The starting design is an antibody Fv set against a largely helical patch of a TfoX N-terminal domain-containing protein from Bythopirellula. All structures and binding effects here come from a computer model, not from measurement.

Target: MFGGVCFMANGNMCVGAWKGSLVVRLARKKHDETQSETHVRPMDITGKVMRGWALVESAGIKSGSVLKSWVHRAAKFAELLPAK

Starting design: VH: EVQLQESGPSLVKPSQTLSLTCSVTGDTITYVERSWIRKFPGNKLEYMGYINPDGKTKYHPSLKSRISITRDTSKNQYYLQLNSVTTEDTATYYCARGAGGYWGQGTSVTVSS VL: DIVLTQSPATLSVTPGDSVSLSCRASQSISDYLHWYQQKSHESPRLLIKYATNLFSGIPSRFSGSGSGTDFTLSINSVETEDFGMYFCQQTSSFPLTFGGGTKLEIK

Here is the predicted structure of the unmutated complex.
Amino acid sequence: MFGGVCFMANGNMCVGAWKGSLVVRLARKKHDETQSETHVRPMDITGKVMRGWALVESAGIKSGSVLKSWVHRAAKFAELLPAK
Amino acid sequence: EVQLQESGPSLVKPSQTLSLTCSVTGDTITYVERSWIRKFPGNKLEYMGYINPDGKTKYHPSLKSRISITRDTSKNQYYLQLNSVTTEDTATYYCARGAGGYWGQGTSVTVSS
Amino acid sequence: DIVLTQSPATLSVTPGDSVSLSCRASQSISDYLHWYQQKSHESPRLLIKYATNLFSGIPSRFSGSGSGTDFTLSINSVETEDFGMYFCQQTSSFPLTFGGGTKLEIK
């Protein structure tokens, strides 16, 4: 999908890498809250903003603990999705 | 929806410690940066510092010897302590999500004898 | 510290006018420039993120442009609810800093 490394949970995309940034999938209803976070940009590689998805710049994931927090949030959301 | 609410004293005497609480609802405080921002008389804003999801902090260099930002995850609250205050610390204090995505209503603090 | 200089300090307009507010950085900050609005007795609210990205729920009459050191917030056809203070903020380098603000007021 993104031409990079991708981590799946229950067959659903959870996190990925894109040009040095982390791609995360979170709830669509949390989109605006997520987009308000520091170092977060819209995921718009397709030419349109993908609601629920976020692009976290490398500056926002330099700490391994912060990276783990993003992965944890994405994994918790993926656990709510039907298994594929 | 995300809501932030500051609480604490409105008057603090010089040389004392200013202690403020930010109560957060609709959001888990350990998932995002949590910050304190203050607005001085005359509309000057200062980003005081933050606490990261991992509990590490970063502070404005001018405040680094006097400031502490902490949290209590069980209460979904985070805190500002500012030691040795002077009248120059008189400001409206805001808690904020990240760099300023969401702001509390602000609490006015006067430092005066 | 990166200094953000906003101009003008005060901008007096009639509803329906179109206006531009300037923010200039003391060094290049790429697109790490954000715009906030603060009305009297209210908290600041985010208008534009990363110089050009209109935040959700903000009217389309607001737009942002610029990169590097020179940035502009534009309001096409000012409405009465738009009067208040406007601040730019940079997130390129810590400490994060704000501009001194532009007051948009009724003529």

Numbering is sequential along each chain. Binder residues are marked HC (heavy chain) or LC (light chain), and unmarked residues are the target's.

The Fv straddles the target's acidic stretch from Asp32 to Thr38. HC Arg97 forms a salt bridge with Glu37, while LC Lys49 hydrogen-bonds to the backbone of Gln35, Glu37 and Val40. On the flanks, HC Tyr31 rests against His72 and Arg73, and LC Asp31 pairs with Arg41. Each trial mutates the best design so far, called the template.

## Trial 1

HC Y31F + HC P53Y + LC N53I leaves predicted binding about the same. HC Tyr53 gains contact with Ser65, Val66 and Ser69, and LC Ile53 with Pro42, but HC Phe31 largely lets go of His72 and Arg73. Gains and losses may cancel, and the template stays.

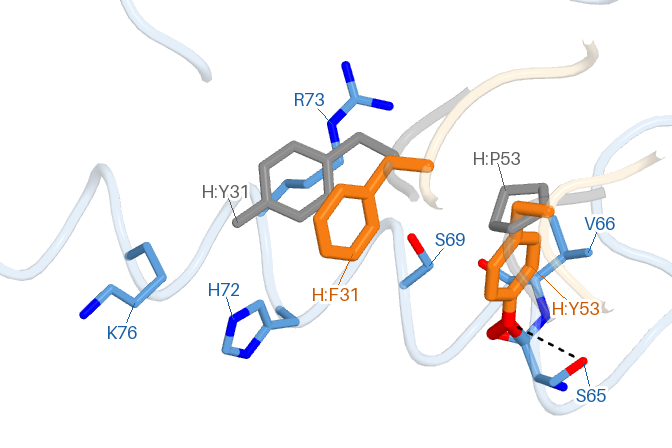
HC Y31F + HC P53Y near Ser65, Ser69 and Arg73, with old side chains gray, new ones orange and target residues blue. Throughout, dashed lines are the polar contacts of just the one model drawn; the text counts only contacts that most of the models share.

## Trial 2

HC V32A + LC K49G is far less likely to bind, by the model, which cannot place it reliably. Trimming these side chains presumably costs the packing against Glu37 and the lysine's hydrogen bonds to the target backbone.

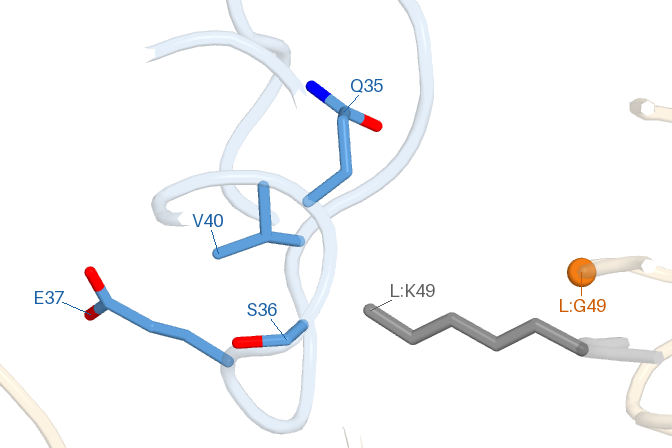
LC K49G beside Gln35, Glu37 and Val40.

## Trial 3

HC R97G + HC G98A + LC Y32S underperforms in silico. The salt bridge to Glu37 disappears, as does the LC tyrosine's hydrogen bond to Glu57. HC Ala98 settles against Glu37 and Thr38, apparently too little compensation.

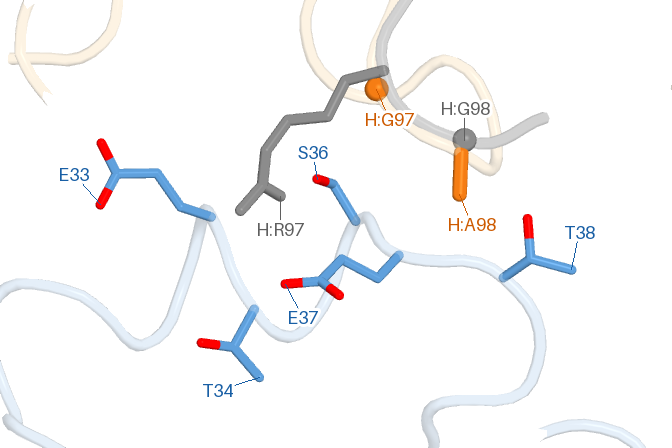
HC R97G + HC G98A beside Glu33, Glu37 and Thr38.

## Trial 4

HC Y102F + LC D31E + LC K49V is predicted to impair binding severely. No dependable pose emerges. The LC valine is the least conservative change and a plausible culprit, since its side chain cannot donate hydrogen bonds.

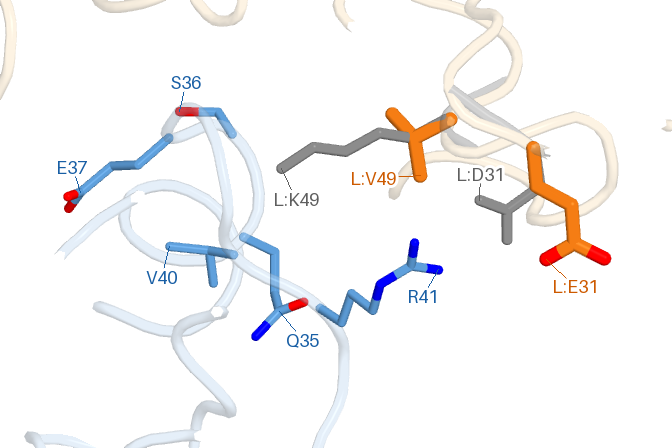
LC K49V + LC D31E laid onto the template's pose, near Gln35, Val40 and Arg41.

## Trial 5

HC G26L + LC Y50T is predicted to bind more tightly and becomes the template. The backbone of HC Leu26 hydrogen-bonds to Lys30, and that of HC Val2 to Glu33. LC Thr50 gives up the tyrosine's contact with Arg41, and bonds to Thr38 and Ser63 lapse elsewhere. The benefit may lie in how the interface settles, though neither mutation is tested alone.

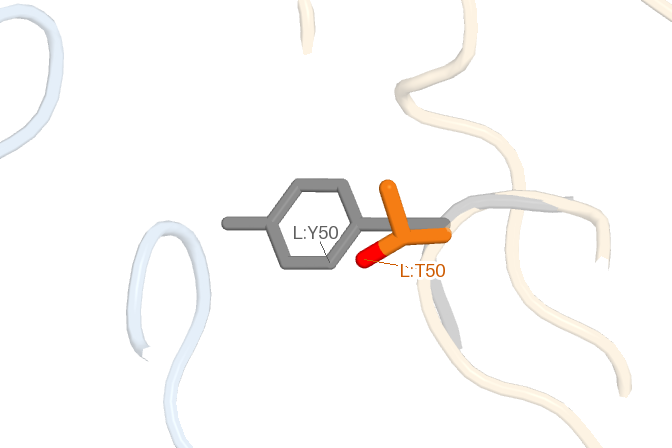
LC Y50T, with the old binder laid onto the new pose.

## Trial 6

HC L26I + HC R97L + LC S56T is expected to be a much weaker binder. Its placement is uncertain, but leucine cannot replace the charge that HC Arg97 offers Glu37.

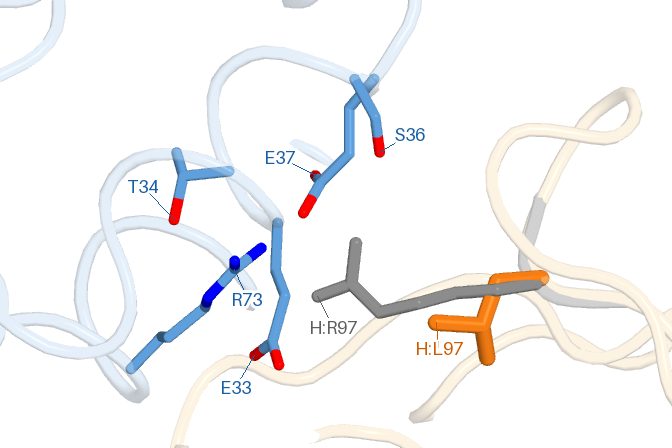
HC R97L laid onto the template's pose, near Glu33 and Glu37.

## Trial 7

With HC Y31W + LC Y32F + LC S56R, the Fv is predicted to bind more weakly. HC Trp31 lies against Arg73 and Lys76, LC Phe32 still meets His39, and LC Arg56 gains a salt bridge to Asp32. These reasonable contacts do not explain the decline.

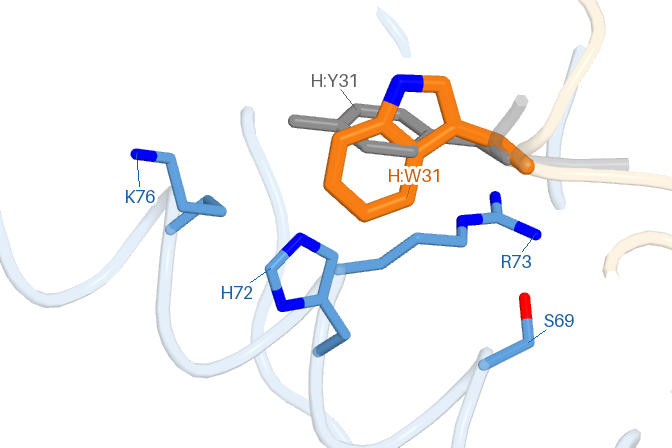
HC Y31W beside Ser69, Arg73 and Lys76.

## Trial 8

HC Y31L + HC R97F + LC N53D underperforms badly in silico. Without a trustworthy pose, one can only infer that an uncharged ring suits Glu33 and Glu37 less well than arginine does.

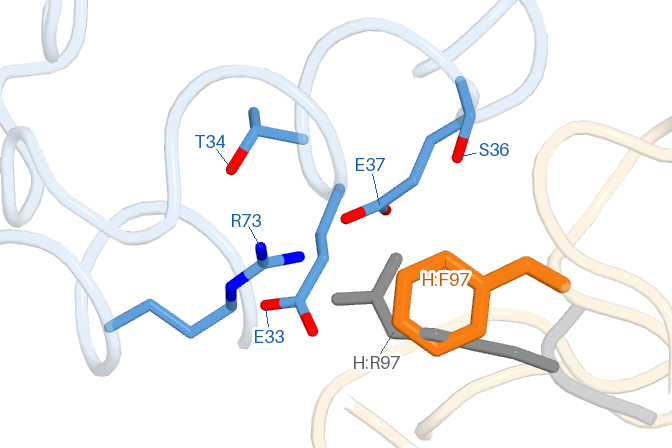
HC R97F beside Glu33, Glu37 and Arg73.

## Trial 9

By the model, HC D27Y + HC R97K + LC S56K is much less likely to bind. HC Lys97 pairs with Glu33 instead of Glu37, and the backbone bonds gained in trial 5 vanish. LC Lys56 pairs with Asp32 but approaches the positive Arg51. Simply offering positive charge to this acidic stretch seems insufficient.

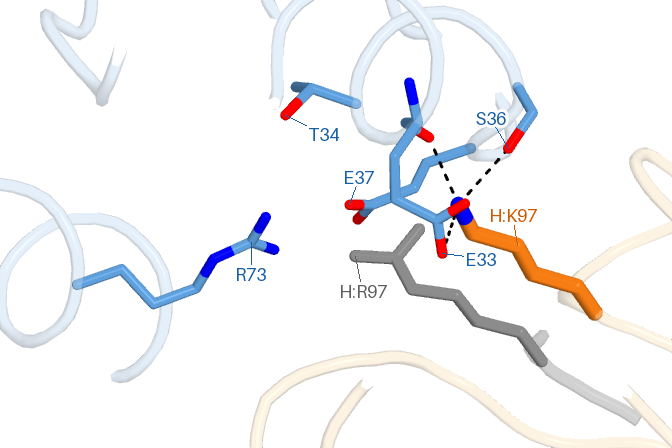
HC R97K beside Glu33, Ser36 and Glu37.

## Trial 10

HC V32P + HC G101L is predicted to bind far more weakly. The model finds no convincing pose. Proline may distort the loop facing Glu37, while leucine may crowd Ser36.

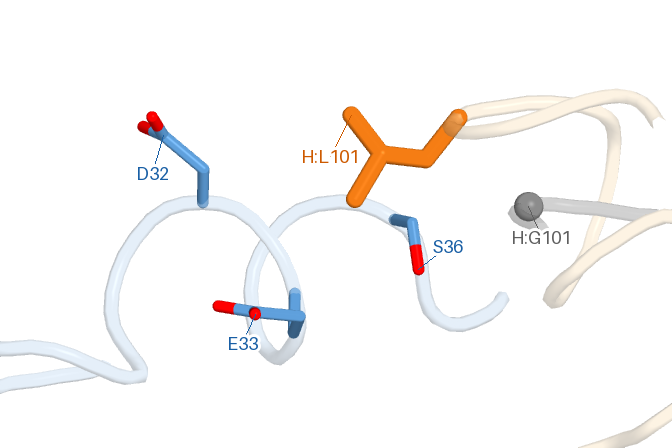
HC G101L beside Asp32, Glu33 and Ser36.

## Trial 11

HC Y31K + LC Y32F is predicted to impair binding sharply. HC Lys31 loses the ring's packing against Arg73 and sits near Lys30, where repulsion is plausible. LC Phe32 slips away from His39.

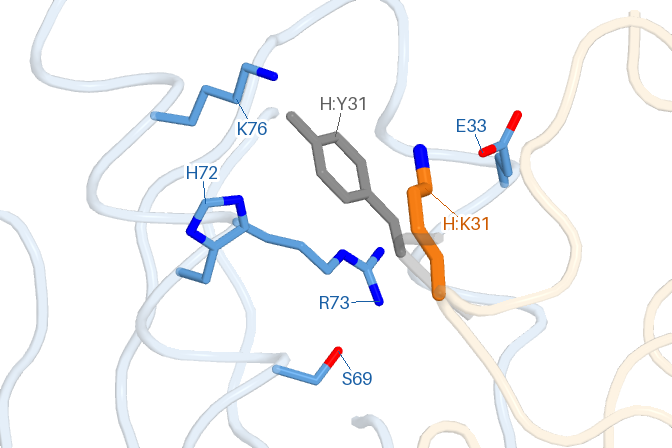
HC Y31K beside Ser69, His72 and Arg73.

## Trial 12

HC D54E + LC Y32L is expected to be a weaker binder. The longer HC Glu54 still touches Ser65 but loses the hydrogen bond to it, and LC Leu32 meets His39 without an aromatic ring. Either could be responsible.

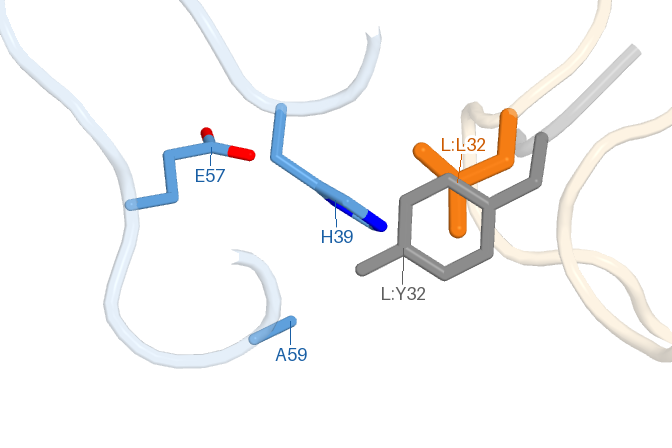
LC Y32L beside His39 and Glu57.

## Trial 13

HC A99Y + LC K49Y + LC L96N outperforms the template in silico and replaces it. The pose shifts. Where alanine only grazed Thr38, HC Tyr99 lies along Ser36 and Glu37 and hydrogen-bonds to the backbone of Gln35 and Ser36. LC Tyr49 trades the lysine's bonds for one to Asp32, and covers Asp32 and Gln35. The two rings seem to take over the lysine's hold on this helix. LC Asn96 makes no lasting contact.

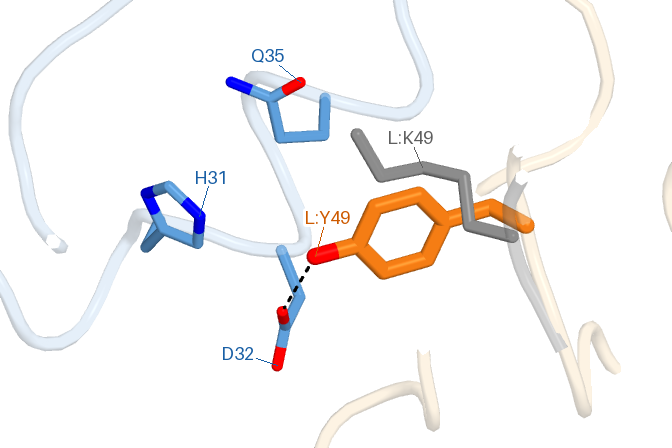
LC K49Y near Asp32 and Gln35, with the old binder laid onto the new pose.

## Trial 14

HC T30D + HC Y99F + LC S56N is predicted to improve binding and is carried forward. HC Phe99 spans Gln35 to Glu37 and keeps the backbone bond with Ser36, suggesting that the hydroxyl is dispensable. LC Asn56 adds packing against Asp32, while HC Asp30 has no consistent partner on the target.

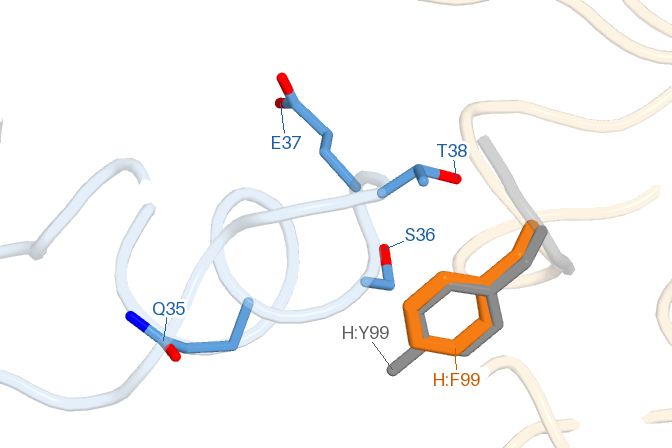
HC Y99F beside Gln35, Ser36 and Glu37.

## Trial 15

HC F99A + LC Y49K, which restores two starting residues, is predicted to bind more weakly. LC Lys49 recovers its bonds to the target backbone, but HC Ala99 hardly reaches the target. This supports the two rings as a pair, without separating their contributions.

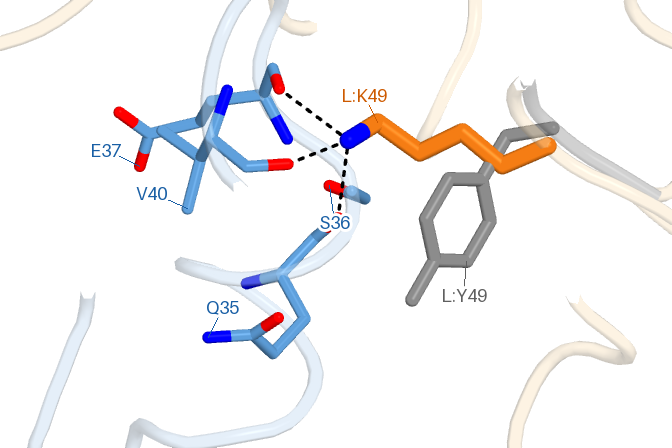
LC Y49K near Gln35, Glu37 and Val40, with the old binder laid onto the new pose.

## Trial 16

HC P53M + HC Y102Q + LC F55S greatly underperforms in silico. HC Met53 reaches Val66 and Trp70, but HC Gln102 loses the hydrogen bond to Glu33, and LC Ser55 no longer covers Asp32 and Glu33. Removing two rings here probably outweighs the added contact.

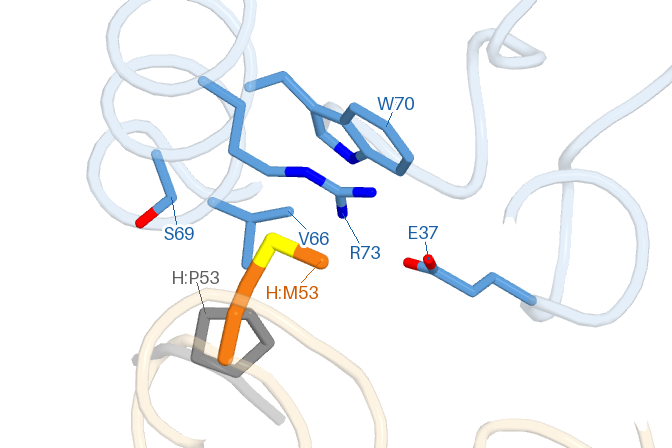
HC P53M beside Val66, Ser69 and Trp70.

## Trial 17

HC V32I + HC E33D + LC F55Y is less likely to bind, by the model. All three residues keep their predecessors' contacts, but HC Asp33 brings its negative charge close to Glu37, a possible source of repulsion.

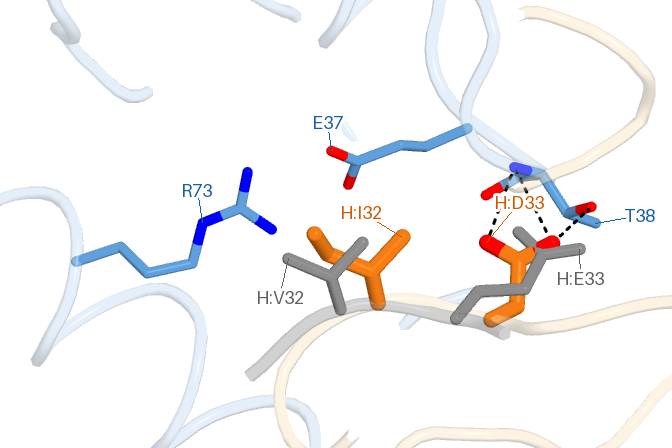
HC E33D + HC V32I beside Glu37 and Thr38.

## The resulting design

The best design is the template from trial 14, which carries HC G26L + T30D + A99F and LC K49Y + Y50T + S56N + L96N. It is predicted to bind far more tightly than the start, with a confidently modelled interface.

Final design: VH: EVQLQESGPSLVKPSQTLSLTCSVTLDTIDYVERSWIRKFPGNKLEYMGYINPDGKTKYHPSLKSRISITRDTSKNQYYLQLNSVTTEDTATYYCARGFGGYWGQGTSVTVSS VL: DIVLTQSPATLSVTPGDSVSLSCRASQSISDYLHWYQQKSHESPRLLIYTATNLFNGIPSRFSGSGSGTDFTLSINSVETEDFGMYFCQQTSSFPNTFGGGTKLEIK

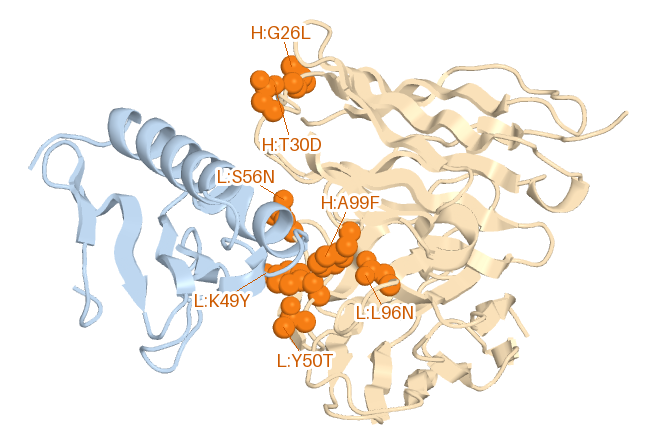
The final complex, with the target pale blue, the binder pale orange and side chains that differ from the start as orange spheres.

## What this target wants

The predictions favor aromatic side chains along the target's Asp32 to Glu37 stretch. HC Phe99 and LC Tyr49 have the clearest support, as a pair, with LC Phe55 and HC Tyr102 covering Asp32 and Glu33. Among polar contacts, they favor keeping HC Arg97 to bridge Glu33 and Glu37, HC Glu33 to hydrogen-bond with Thr38, and LC Asp31 opposite Arg41. At the edges, HC Tyr31 suits His72 and Arg73, and LC Tyr32 suits Glu57.

Because mutations always come in groups, the cautions are inferences. The model disfavors designs that replace HC Arg97, even with lysine, swap out LC Tyr32 or HC Val32, put glycine or valine at LC position 49, or add positive charge at LC position 56.